A methionine on a helix of the target, an SCP2 domain-containing protein from unclassified Spirochaetota, sits amid the surface that a 121-residue nanobody covers. Every structure and outcome described here comes from a model's prediction, and none from an experiment.

Target sequence: MKFKLLLYILGRKLIKKANSDAEFKKKVSEKNCVVQIKTADNKKGRYYTFSNGTVTSTGGIAQNPAVSLVWKDAKTAFDAMKSGKTMEALQNGSLKLEGDGATALWFAGIAKEAK

Starting nanobody sequence: QVQLVESGGGLVQAGDSLRLSCAASGLTVRTSAMGWFRQAPGREREFVASIMGFGLTEYGTDSVKGRFAISRDNAKNTMYLQMNSLKPEDTAVYYCAAIEFLRGSGVRNYWGQGTQVTVSS

Numbering runs sequentially along each chain and follows no antibody scheme. The methionine is target Met87. The nanobody's CDR2 meets it and the adjoining Gly84 to Thr86, and extends to target Gly109 and Lys112. CDR3 lies over target Leu90, Gln91, Leu97 and Leu105. Each candidate is compared with the template, the best design so far, and substitutions are always in the binder.

The first candidate is Gly35Pro in CDR1, where the glycine only grazes target Met87. It ranks far lower, and no reliable binding pose emerges. Proline restricts the backbone and removes an amide hydrogen, so it may disturb the nanobody's own structure.

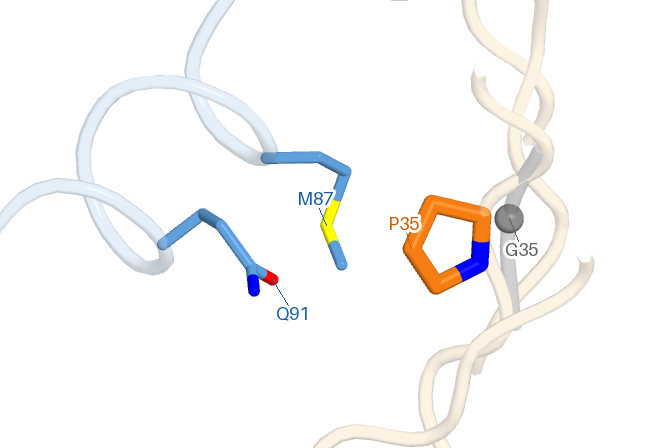
Gly35Pro near target Met87 and Gln91, with the old residue in gray, the new one in orange and target residues in blue. Only one of the repeated predictions is pictured each time, with dashes for its possible hydrogen bonds; some don't hold up in repeat predictions, and the text doesn't count them.

Glu58Trp in CDR2 comes paired with Phe101Ser in CDR3. The glutamate lies along target Gly84, Lys85 and Thr86, hydrogen bonding to Thr86 and to the backbone of Thr86 and Met87. The phenylalanine covers target Leu90, Leu97, Gly101 and Leu105. This candidate is a much poorer predicted binder, with no dependable pose. Losing either the polar network or the hydrophobic ring could be responsible.

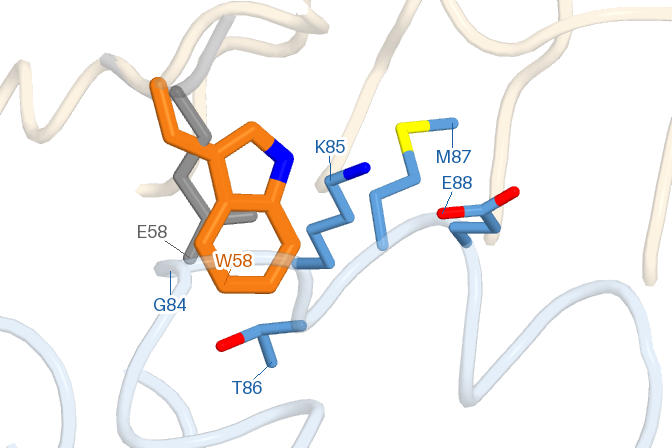
Glu58Trp, laid onto the template's pose, with target Gly84 through Glu88.

Ile99His changes a CDR3 residue that rests against target Met87, Leu90 and Gln91. The substitution is computed to be unfavorable. Histidine touches the same residues, so contacts alone do not explain the result, though its polar ring may be a poor match for methionine and leucine.

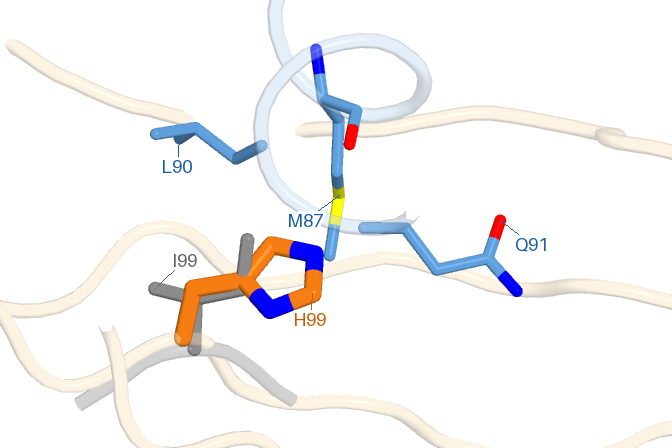
Ile99His beside target Met87, Leu90 and Gln91.

In CDR2, Ser50Gly removes a small side chain lying against target Met87. The ranking is essentially unchanged. Glycine hardly reaches the methionine, but the binder's framework Phe47 now meets it, perhaps making up the difference.

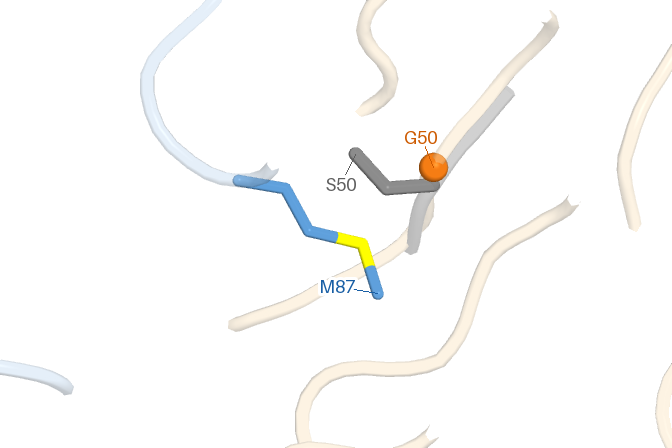
Ser50Gly beside target Met87.

Arg103Gln replaces a CDR3 arginine that merely brushes target Asp100. It is computed to be neutral. Glutamine skims target Gly99, Asp100 and Gly101, and the result suggests that the arginine's positive charge gains little from the nearby aspartate.

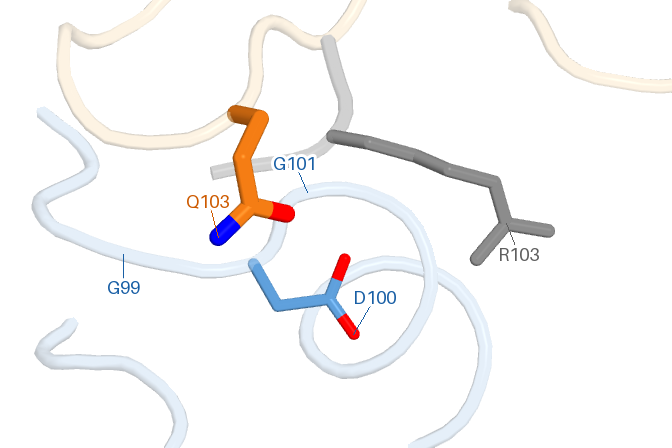
Arg103Gln near target Gly99, Asp100 and Gly101.

Arg103Thr puts a shorter side chain in place of that same arginine at the edge of target Asp100. This candidate ranks higher and becomes the template. Threonine's contact is just as faint, so the interface offers no explanation. Since glutamine also removes the charge, the benefit may instead come from threonine's branched shape steadying the loop.

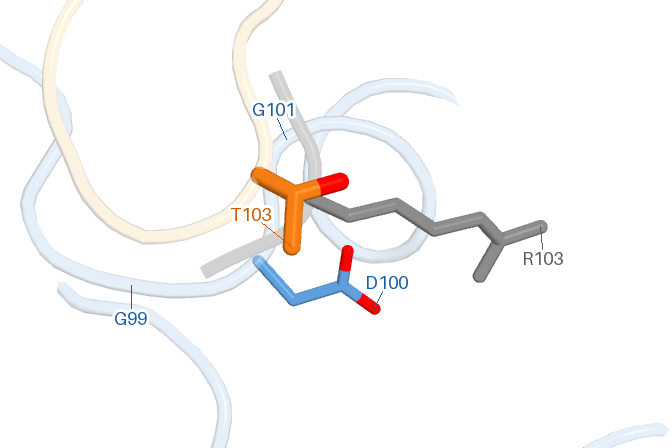
Arg103Thr near target Gly99, Asp100 and Gly101.

Glu58Asn and Phe101Tyr alter the glutamate bonded to the target's Thr86 and Met87 backbone and the ring on its leucines. The pair is computed to be strongly unfavorable, and the model finds no convincing pose. Asparagine is shorter and uncharged, while tyrosine brings a hydroxyl to a greasy patch. Either could be the cause.

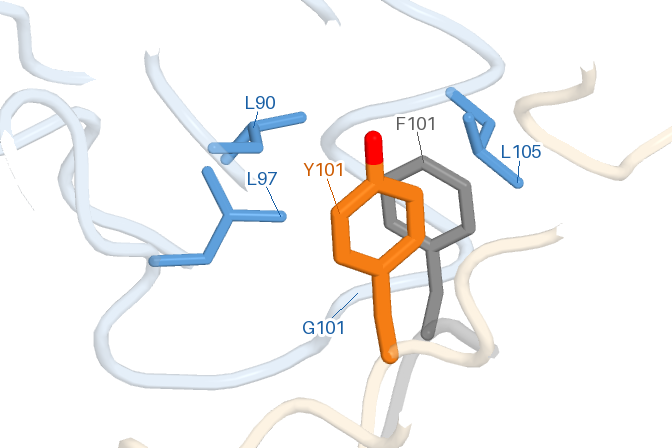
Phe101Tyr with target Leu90, Leu97, Gly101 and Leu105.

Next come Ala97Leu and Asn109Phe, both in CDR3. The alanine scarcely reaches target Met87, and in this template the asparagine only skirts target Leu90 and Gln91. The result is a better predicted binder, and both substitutions are carried forward. The new leucine settles against Met87 and Gln91, and the phenylalanine against Leu90 and Gln91, although binder Met52 loses target Thr86 and binder Ile99 loses Gln91. Fuller nonpolar coverage of this helix probably helps, but the credit cannot be divided.

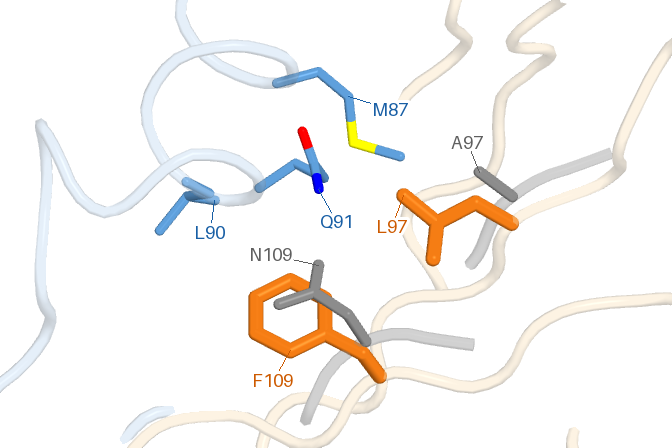
Asn109Phe and Ala97Leu against target Met87, Leu90 and Gln91.

Gly35Trp with Glu58Leu replaces the glycine near target Met87 and the glutamate along target Gly84 to Thr86. This candidate ranks far below the template and has no trustworthy pose. Tryptophan may not fit where glycine sat, and a leucine side chain cannot make the glutamate's hydrogen bonds.

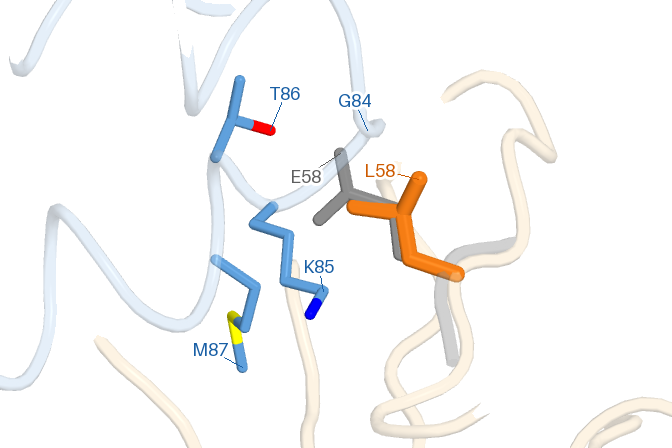
Glu58Leu, laid onto the template's pose, with target Gly84 through Met87.

Tyr59Ala trims a CDR2 ring that grazes target Lys85, while Ile99Gln replaces the isoleucine on target Met87 and Leu90. Together they give a much poorer predicted binder. Alanine just brushes target Lys112, and glutamine keeps the isoleucine's partners while adding a hydrogen bond to the Met87 backbone. Binder Leu56 gains target Gly109, but binder Phe37 leaves Gln91, and Glu58 loses its Lys85 contact and a hydrogen bond to Thr86. The new bond evidently does not offset a loosening that either substitution might cause.

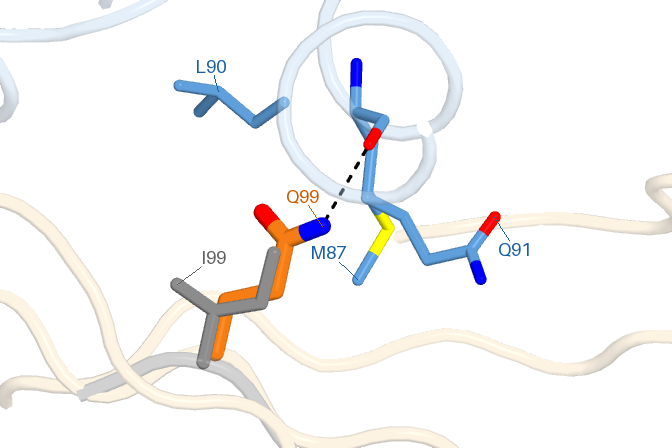
Ile99Gln beside target Met87, Leu90 and Gln91.

Tyr59Phe removes only the hydroxyl from that tyrosine near target Lys85. The candidate ranks about level with the template. Its ring stays just as peripheral, and a backbone hydrogen bond appears between binder Leu102 and target Ala102. The hydroxyl seems dispensable.

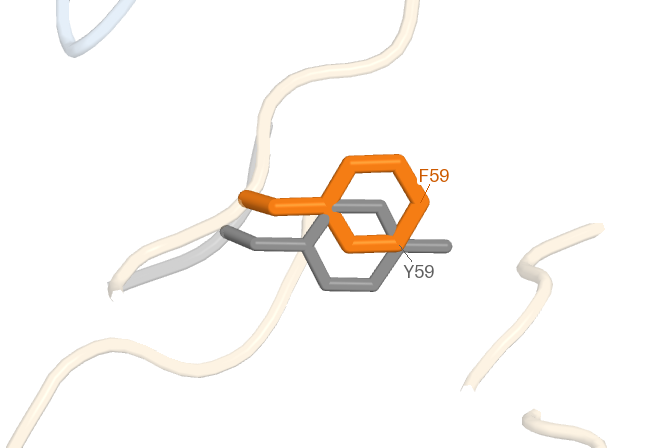
Tyr59Phe, with no target residue close enough to be drawn.

Phe109Leu exchanges the ring lying on target Leu90 and Gln91 for a smaller hydrophobic group. Predicted binding stays about the same. Leucine makes only light contact with those residues, so close aromatic packing here appears not to be essential. The template keeps its phenylalanine.

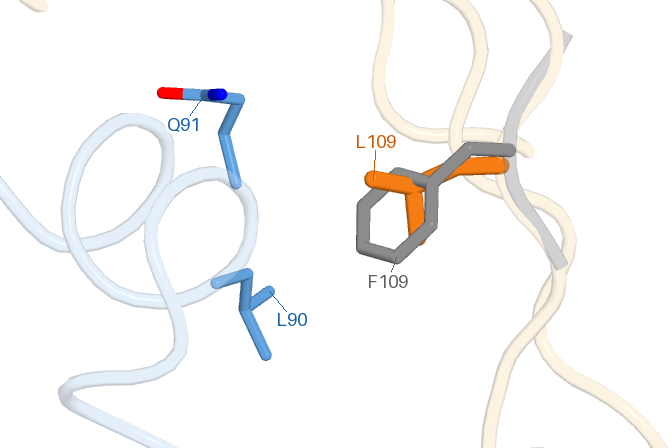
Phe109Leu beside target Leu90 and Gln91.

Leu97Tyr and Gly104Asn change the binder's leucine on target Met87 and Gln91 and a CDR3 glycine whose backbone hydrogen bonds to target Asp100. The combination is computed to be highly unfavorable. Tyrosine hardly touches Met87, and asparagine skims target Gly99 and Asp100 without the bond. Binder Glu58 gains packing on Met87 while Ile99 loses it. The tyrosine may be too bulky to settle where leucine does, though the pair does not isolate it.

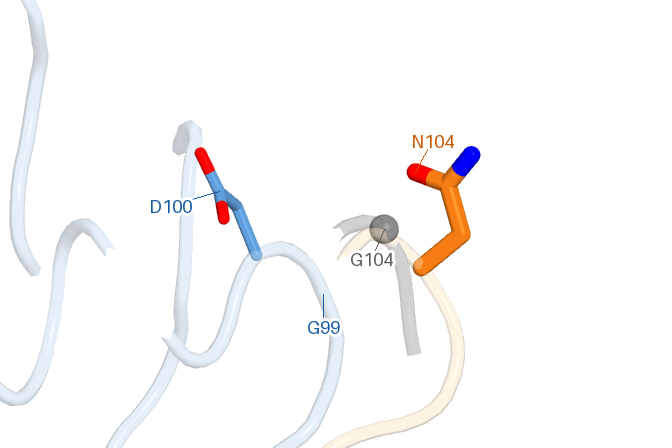
Gly104Asn near target Gly99 and Asp100.

Phe54Leu shrinks a CDR2 side chain that lies on target Gly109. It ranks lower. Leucine finds no lasting contact, and in CDR3 the binder's Leu97 leaves Met87 and its Gly104 loses the bond to Asp100. A helical glycine leaves a flat, open surface, which a broad ring probably covers better.

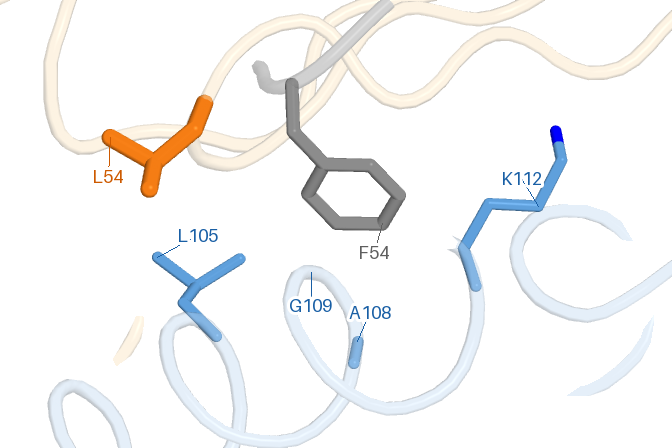
Phe54Leu with target Leu105, Ala108, Gly109 and Lys112.

Ile99Tyr is combined with Gly104Asn, replacing the isoleucine on target Met87 and Leu90 and the glycine bonded to target Asp100. The pair is computed to be favorable and enters the template. Tyrosine keeps the packing and hydrogen bonds to the Met87 backbone, while asparagine again only skims Gly99 and Asp100. Binder Glu58 and Phe101 pick up Met87 as binder Leu97 leaves it, and Met52 reaches target Leu105. Tyrosine is the likelier contributor, offering more nonpolar surface than histidine or glutamine, but it is not tested alone. Asparagine's presence here also casts more suspicion on Leu97Tyr in the earlier pair.

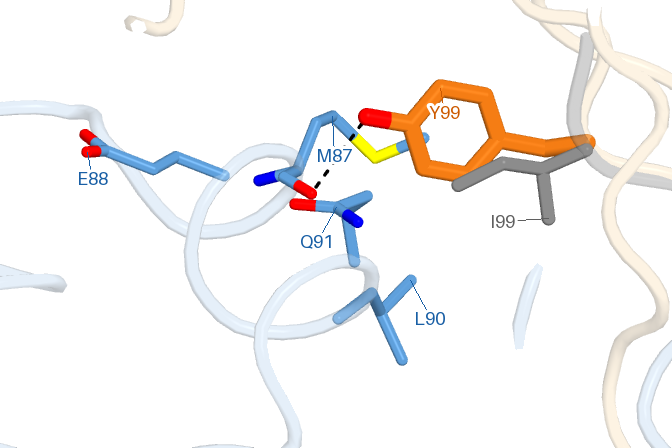
Ile99Tyr with target Met87, Glu88, Leu90 and Gln91.

Phe101Ile and Phe109Trp change a ring spanning target Met87, Leu90, Leu97, Gly101 and Leu105 and another on target Leu90 and Gln91. The ranking falls sharply. Tryptophan adds Met87 to its contacts, but isoleucine reaches neither Met87 nor Leu90. Binder Glu58 loses its packing on Met87, and hydrogen bonds from binder Tyr99 to Met87 and binder Gly106 to target Gly99 disappear. Isoleucine may be too short to bridge the patch, or tryptophan may crowd its neighbors.

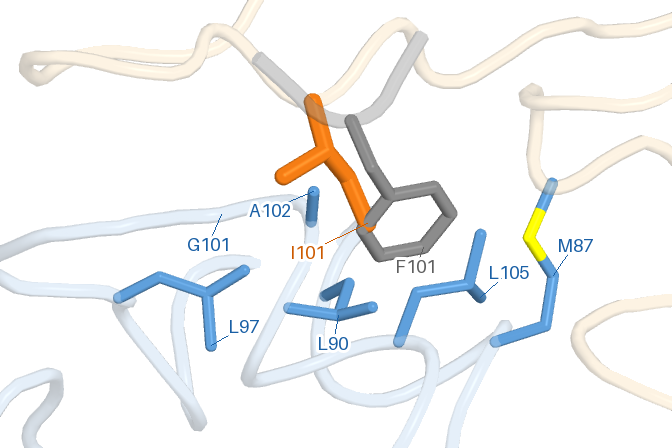
Phe101Ile with target Met87, Leu90, Leu97, Gly101, Ala102 and Leu105.

Gly53Trp adds a large side chain at a CDR2 position with no consistent target contact. This gives a better predicted binder, which takes over as the template. The indole ring lies against target Leu105, and the gain plausibly comes from burying more of that hydrophobic side chain.

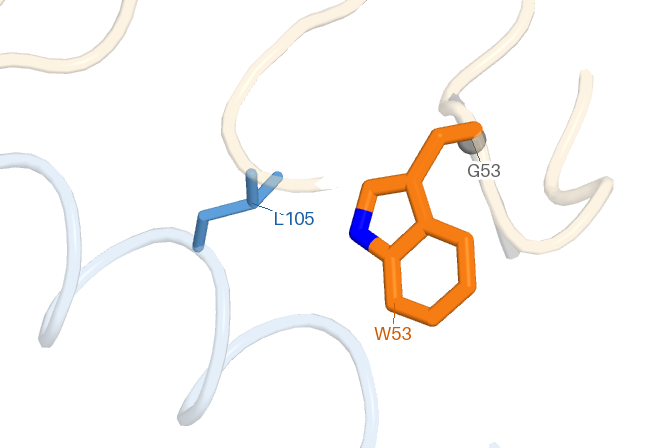
Gly53Trp beside target Leu105.

Glu58Gln and Leu102His replace the glutamate along target Gly84 to Met87 and a CDR3 leucine whose backbone pairs with target Gly101. This candidate ranks much lower. Histidine preserves the backbone pairing, and glutamine keeps the hydrogen bonds and adds another to the Gly84 backbone, though it stops packing on Thr86. Binder Met52 comes away from target Leu105 and Ala108, and Phe54 from Leu105. The glutamate's charge may matter beside backbone amides and target Lys85, but the histidine could also be responsible.

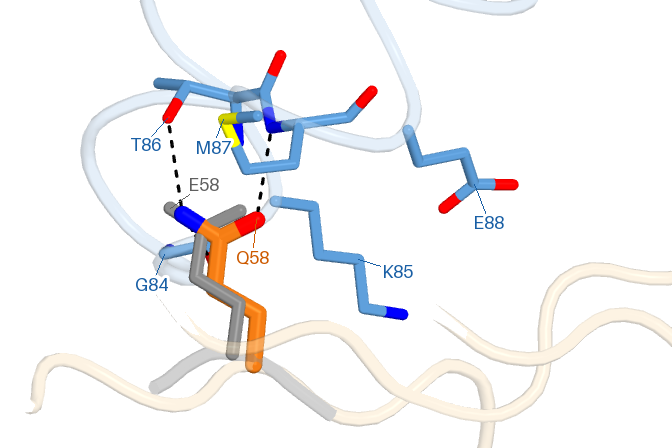
Glu58Gln with target Gly84 through Glu88.

The best design overall is the template that gained Gly53Trp, which also carries Ala97Leu, Ile99Tyr, Arg103Thr, Gly104Asn and Asn109Phe. It is a far better predicted binder than the starting nanobody, and its interface is modelled with confidence.

Final nanobody sequence: QVQLVESGGGLVQAGDSLRLSCAASGLTVRTSAMGWFRQAPGREREFVASIMWFGLTEYGTDSVKGRFAISRDNAKNTMYLQMNSLKPEDTAVYYCLAYEFLTNSGVRFYWGQGTQVTVSS

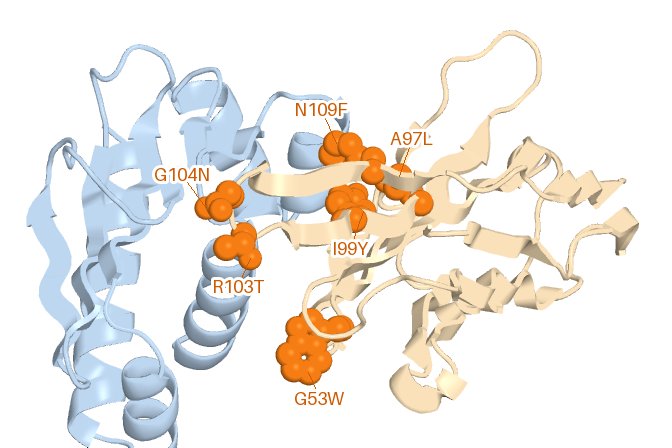
The final complex, with the target in pale blue, the binder in pale orange and side chains that differ from the start as orange spheres.

Against this target, the predictions favor broad hydrophobic coverage next to a polar anchor. The anchor is binder Glu58, hydrogen bonded to the backbone of target Thr86 and Met87. Binder Phe101 bridges from target Met87 to Leu105. Every candidate that replaces either residue ranks far lower, although always with a second substitution, so both are best kept.

Around the target's Met87, Leu90 and Gln91, the favored binder residues are leucine at 97, tyrosine at 99, and phenylalanine or leucine at 109. On the target's Leu105 to Gly109 surface, the predictions favor aromatic rings, with tryptophan at binder position 53 and phenylalanine at 54. CDR3 meets target Gly99 and Gly101 through its backbone, and nearby position 103 does better with threonine than with arginine or glutamine.

The predictions argue against proline at binder position 35, histidine at 99 and leucine at 54. On the weaker evidence of paired substitutions, they also disfavor tryptophan at 35, tyrosine at 97 and glutamine at 99. An extra hydrogen bond is not enough to raise the ranking in the candidates where nonpolar packing elsewhere gives way.